# Shaping a minibinder against a Sutterella antidote protein

The target is an addiction module antidote protein from Sutterella, possibly just one domain of it. Its binding site combines a helical surface with a strand near the C-terminus. An 80-residue minibinder lays its first strand alongside that strand, while its other strands and a helix cover the neighboring surface.

Target sequence: MHFPDKKKPTTLKAKPQKDEEDRVRLKMIQALNHALSEANVDEAVRQSGELARYQGMAEISAATGLNRAQLYRSLSDRGNPTFSTLMRVYHAMGLQITIMPKR

Starting binder: SLDAELLRPFVLVLEGGGEPIRAEIKDVELDEEKGTVDLVLELRSARSEDPNTLTFRLDPEAYEIFAAQARRLAEEQAAQ

This is the structural model for those sequences.
Amino acid sequence: MHFPDKKKPTTLKAKPQKDEEDRVRLKMIQALNHALSEANVDEAVRQSGELARYQGMAEISAATGLNRAQLYRSLSDRGNPTFSTLMRVYHAMGLQITIMPKR
Amino acid sequence: SLDAELLRPFVLVLEGGGEPIRAEIKDVELDEEKGTVDLVLELRSARSEDPNTLTFRLDPEAYEIFAAQARRLAEEQAAQ
């Protein structure tokens, strides 16, 4: 077995941290969507909290105008957030709840 | 004021996370004392042929947001 001489490190491509973060975020959103599709509201609230913590509670707090303590309590598995609170948090995370005609 | 029929012809859609999640409004129940609206929603999972149902309570702020959207959509349909 013959290994080539060590090569100079090449750093032409940027580190793929953004791509990994997007992939992790997408998997967390898929977990949220799964909880919703199963009508598991407690799990959906918990998954919403996990996603908000991944994105950064300080960022969500600033975007929604809700303080951190309120967010942590509302998005815990014992939380009972209002629907408007969930809408604000989701919007800050790049999600949106809208309505559409049935037909 | 609360109108049980205003939202009934609509679907809630969660967007922005890949494939949208759709929840059809099957019934609307008013609580005039609290000023809230309970939406009975039907969701279909890719894993199950049977629909799931759940009830979400709209606080007054959420109701007014969706009511405004519903009225706007009705006006757009009339104007084509």

All structures and binding outcomes here are computed, and none has been measured. Each variant carries substitutions in the binder and is compared with the reference, the best design so far.

## 1. G17->V and D59->S

Loop residue G17 grazes target L26, I29, N33 and L95, while D59 packs on target T82 and S84 and hydrogen-bonds to F83 and S84. Do these substitutions tend to improve or spoil binding?

They are predicted to spoil it badly, leaving no reliable pose. Valine may crowd the loop, or serine may be too short for aspartate's bonds; the pair cannot be separated here.

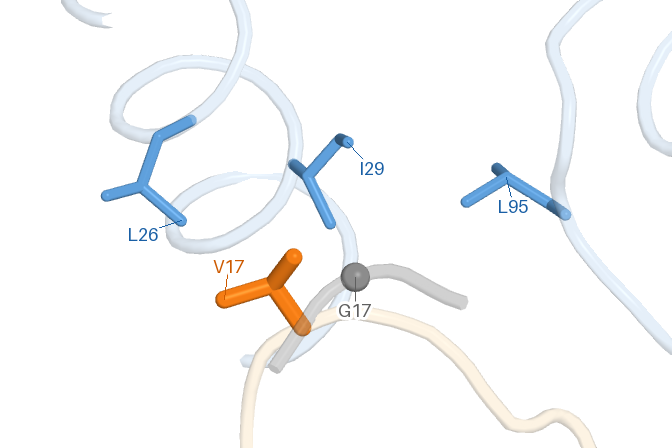
G17->V near target L26, I29 and L95, with the old side chain gray, the new one orange and target residues blue. Throughout, dashed lines are the polar contacts of just the one model drawn; some don't hold up in repeat predictions, and the text doesn't count them.

## 2. V11->T and L12->Y

In the first strand, V11 pairs its backbone with target M100 and rests against K102; L12 brushes target F83, T98 and I99. Do these changes make a weaker binder?

Yes, far weaker in the prediction, with no dependable placement. Threonine's polarity or tyrosine's bulk could disturb the strand pairing.

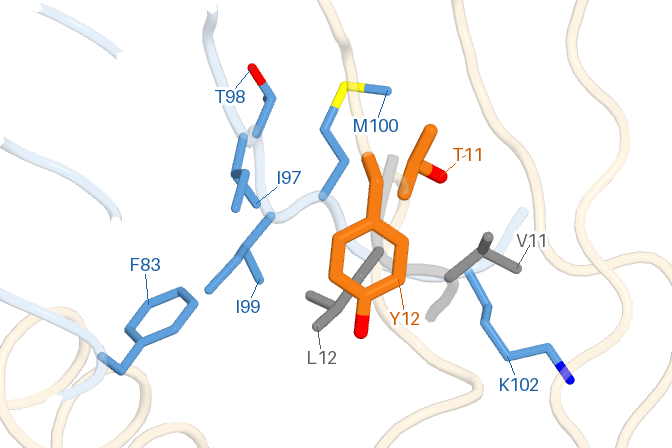
V11->T and L12->Y beside target F83, I97 to M100 and K102.

## 3. F10->I and E61->F

F10, in the first strand, lies against target I99, M100 and P101. On the helix, E61 touches target S84 and forms a salt bridge with R88. What happens to affinity?

Predicted affinity drops sharply, and the pose is uncertain. The variant gives up both an aromatic surface and a negative charge, and either could matter.

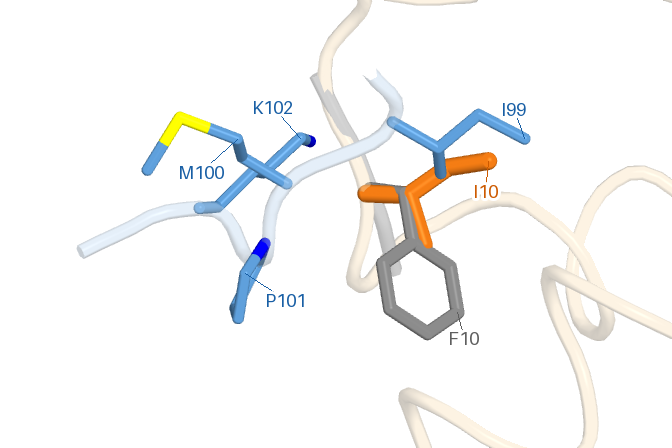
F10->I beside target I99 to K102.

## 4. L14->F

L14, further along the first strand, packs against target Y90. Does phenylalanine strengthen binding?

Yes, modelled binding strengthens. F14 keeps Y90 and also reaches target L36 and I97, although binder N52 loses touch with target E38. The larger ring probably fills a hydrophobic space between the target's helices and strand. This variant becomes the reference.

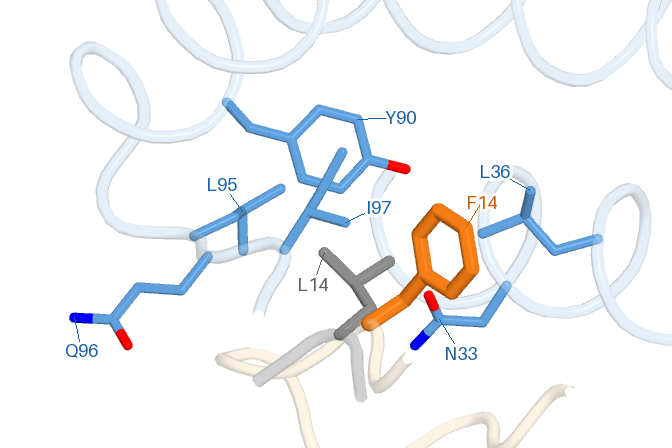
L14->F among target residues including L36, Y90 and I97.

## 5. P20->E and A46->P

Neither loop residue has a steady target contact. Is this variant an improvement over the reference?

No, it is predicted to be on par. E20 skims target M100, and P46 stays clear. Binder G16 and E19 gain hydrogen bonds to target N33 and binder I21 meets target L36, but binder E15 loses its bond to target T98. These shifts may offset one another, and the reference stays.

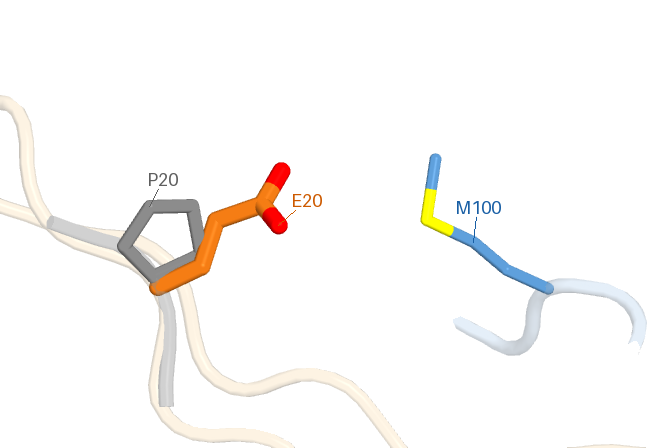
P20->E near target M100.

## 6. Q69->E

Helix residue Q69 packs on target I99 and hydrogen-bonds to its backbone. Does glutamate tend to help or hurt?

It seems to do neither in the model. E69 keeps the packing but loses the bond, while binder N52 regains target E38. The bond appears dispensable. The reference keeps Q69.

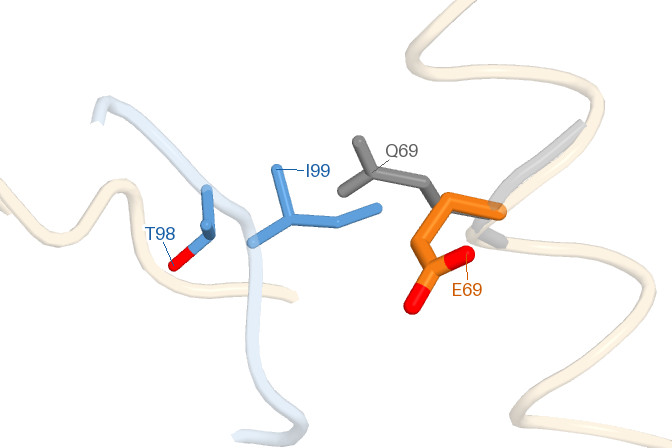
Q69->E beside target T98 and I99.

## 7. F66->L

From the helix, F66 spans target F83, M87, I97, T98 and I99. Does leucine make the binder weaker?

Not weaker, just about equivalent in predicted binding. L66 retains only M87, so the contacts do not explain the tolerance. F66 remains in the reference.

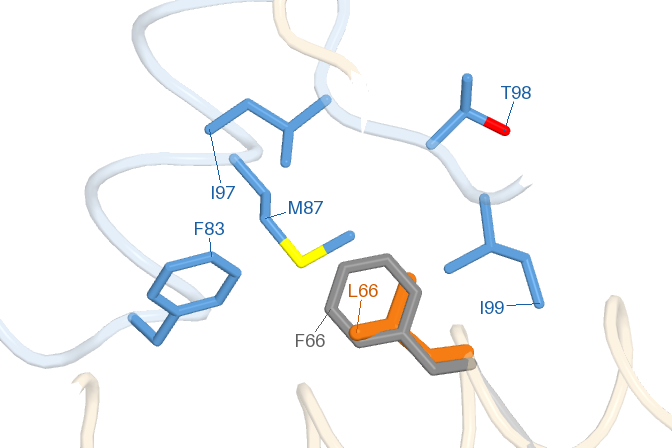
F66->L facing target F83, M87 and I97 to I99.

## 8. D59->I

D59, just before the binder's helix, touches target T82 and hydrogen-bonds to the backbone of F83 and S84, as well as the S84 side chain. How does isoleucine affect affinity?

Computed affinity falls steeply, with no trustworthy pose. Aspartate probably caps the start of a target helix, accepting bonds from exposed backbone NH groups, which a hydrocarbon side chain cannot do.

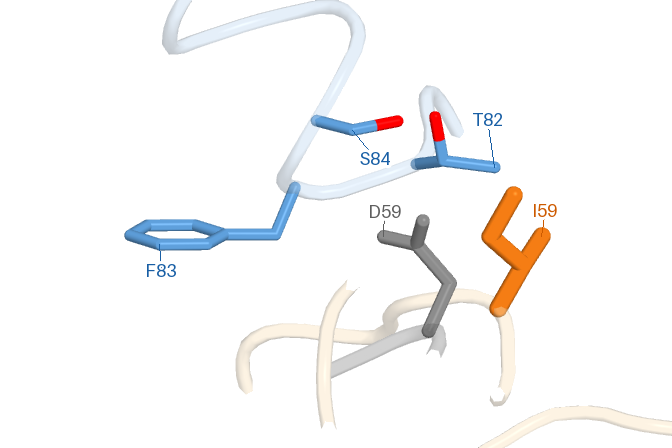
D59->I next to target T82, F83 and S84.

## 9. E61->Y

E61 sits against target S84 and pairs its charge with target R88. Does tyrosine strengthen binding?

No, predicted binding gets much weaker. Y61 still touches S84, but the salt bridge is gone and binder D59 loses its packing on target T82. The charge probably matters, which also fits the result with phenylalanine here in variant 3.

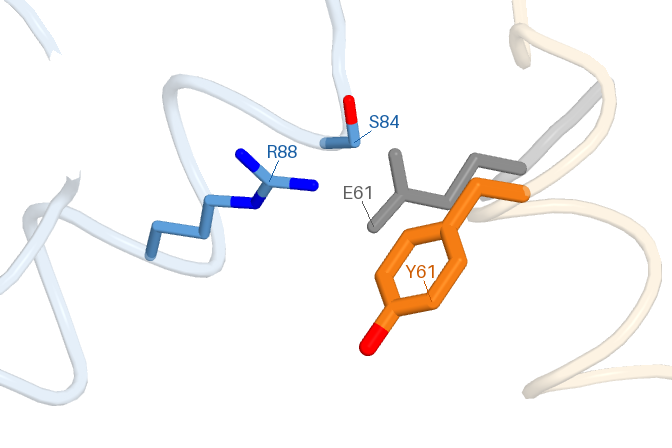
E61->Y beside target S84 and R88.

## 10. L12->K

L12 makes only glancing contact with target F83, T98 and I99. Is the lysine variant an improvement?

No, it is a large predicted step backward, without a reliable pose. Leucine may support the binder's core at the edge of the interface, where a charge, or the bulkier tyrosine of variant 2, would fit poorly.

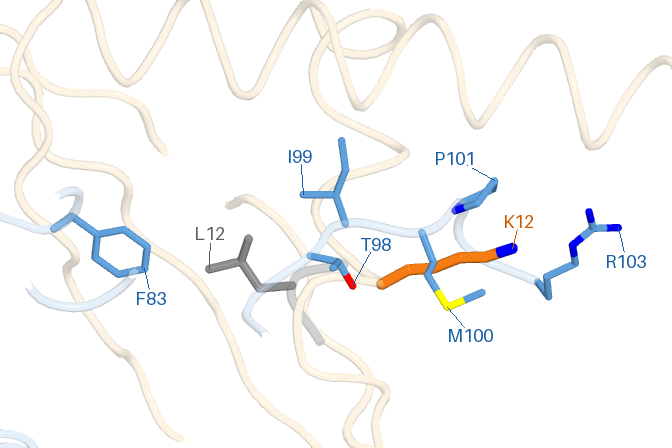
L12->K, laid onto the reference pose, near target F83, T98 to P101 and R103.

## 11. V11->Y and R22->E

V11 bonds to the backbone of target M100 and packs on M100 and K102. R22, in the second strand, grazes target P101. Do the substitutions improve or spoil binding?

Neither, according to the prediction. Y11 preserves valine's contacts, and E22 rests on M100. Binder L43 and L73 pick up target A39 and P101 respectively, while binder Q69 loses its hydrogen bond. Position 11 probably works largely through its backbone, with room for a ring. The reference is unchanged.

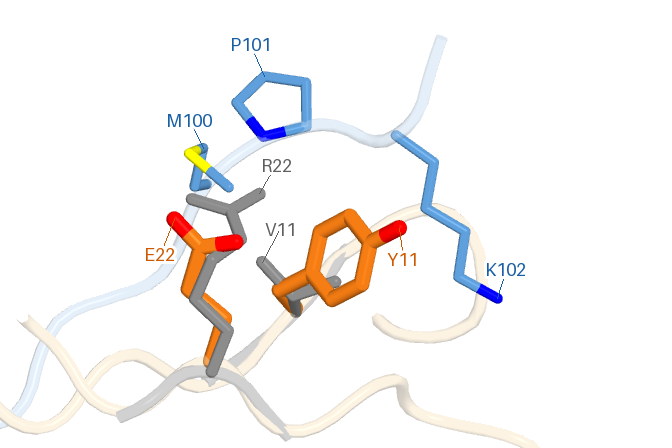
V11->Y and R22->E beside target M100, P101 and K102.

## 12. L54->I and Q69->T

L54, in the fourth strand, covers target A39 and V41, while Q69 packs against and bonds to target I99. Is the resulting binder weaker?

Yes, it is expected to be far weaker, and its placement is uncertain. Both new side chains branch close to the backbone, which could alter packing at 54 or strain the helix at 69. Neither is tested alone.

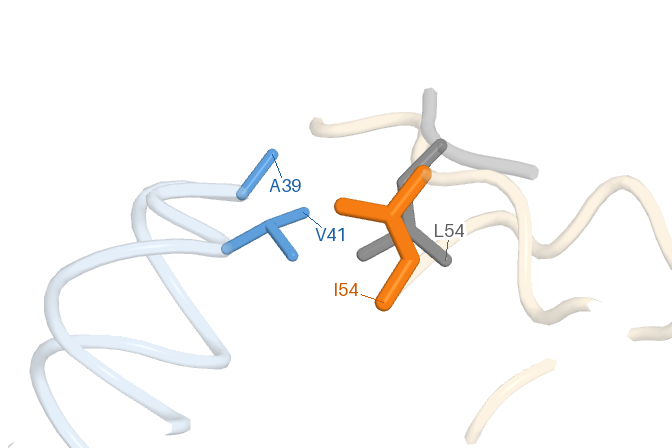
L54->I against target A39 and V41.

## 13. G16->A and Q69->E

Loop residue G16 lightly touches target G94 and L95, and Q69 meets target I99. What is the effect on affinity?

Predicted affinity decreases greatly, and no convincing pose emerges. Since Q69->E alone is neutral, suspicion falls on alanine. The loop may need a backbone shape, or a close approach, that only glycine allows.

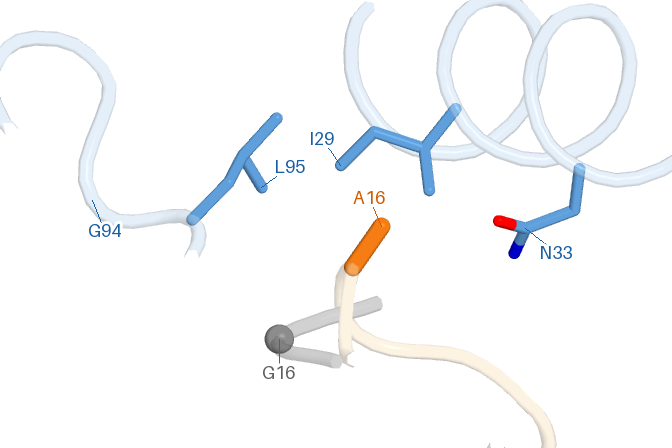
G16->A near target I29, N33, G94 and L95.

## 14. D59->Q

D59 nestles against target T82 and hydrogen-bonds to F83 and S84. Does glutamine strengthen binding?

No, modelled binding becomes far weaker, with no dependable pose. Glutamine is polar but longer and uncharged. Together with the isoleucine and serine variants, this suggests that the site needs aspartate's particular reach and charge.

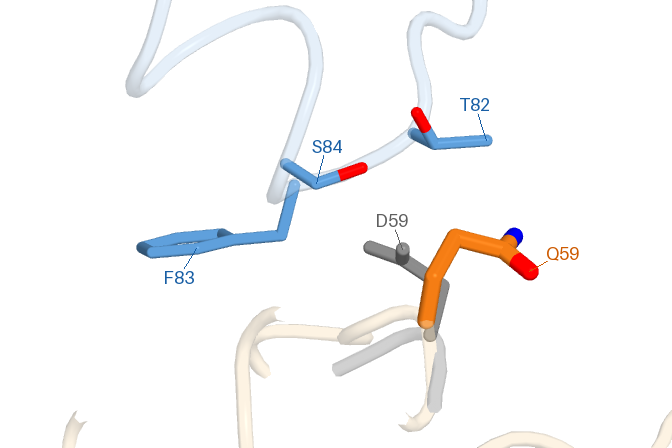
D59->Q, laid onto the reference pose, beside target T82, F83 and S84.

## 15. N52->L and L73->I

N52, in the fourth strand, hydrogen-bonds to the backbone of target S37 and touches A39. Helix residue L73 packs on target I99. Does this variant improve on the reference?

No, the prediction is a major step backward, with the pose in doubt. Leucine cannot supply asparagine's hydrogen bond, a plausible cause, but isoleucine could also disturb the helix's packing.

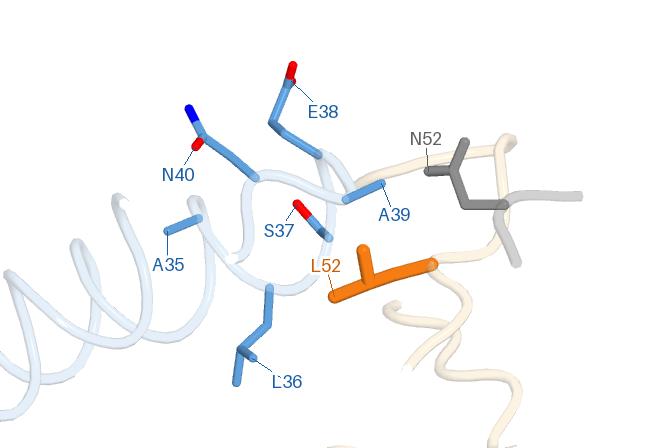
N52->L beside target A35 to N40.

## 16. L43->V and Q69->E

L43, in the third strand, just brushes target L36, S37 and A39, while Q69 packs against and bonds to target I99. Do these substitutions tend to improve or spoil binding?

They are predicted to improve it. V43 packs on S37 and A39, E69 keeps only the packing on I99, and binder N52 regains target E38. Because Q69->E alone is neutral, valine is the likelier contributor, perhaps letting the sheet settle closer, though the two may cooperate. Both are carried forward.

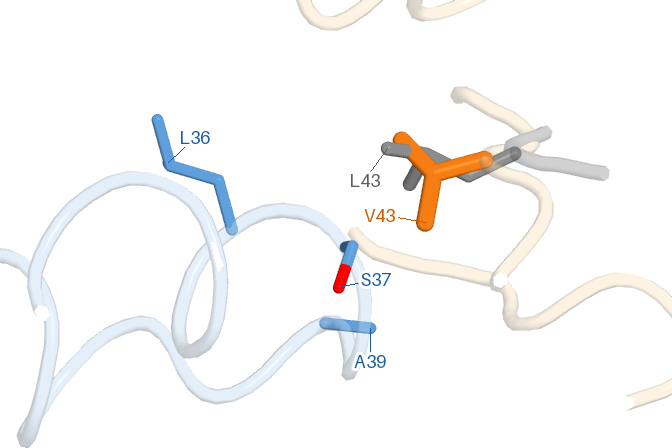
L43->V beside target L36, S37 and A39.

## What the target wants

The best design is variant 16, which combines L14->F, L43->V and Q69->E. It has a confidently modelled interface and is predicted to bind far better than the start.

Final binder: SLDAELLRPFVLVFEGGGEPIRAEIKDVELDEEKGTVDLVLEVRSARSEDPNTLTFRLDPEAYEIFAAEARRLAEEQAAQ

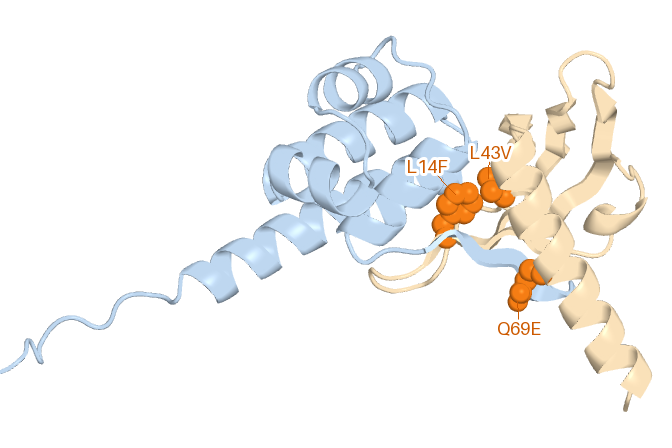
The final complex, with the target pale blue, the binder pale orange and side chains that differ from the start as orange spheres.

The predictions favor a binder whose P9, V11, V13 and E15 pair backbones with target K102, M100, T98 and Q96. Along that strand, they favor leucine at 12 and an aromatic ring at 14 to reach target L36, Y90 and I97. Across the sheet, a compact valine at 43 appears to suit target S37 and A39.

The favored polar anchors are D59, at target T82 to S84, and E61, opposite target R88. Binder G16 also looks worth keeping, as do F10, G17, N52, L54 and L73, though these last five are changed only in pairs. There is more latitude for tyrosine at 11, leucine at 66 and glutamate at 69.

Above all, the predictions argue against replacing D59, trading E61's charge for a ring, putting lysine at 12 or adding bulk to the loop at 16.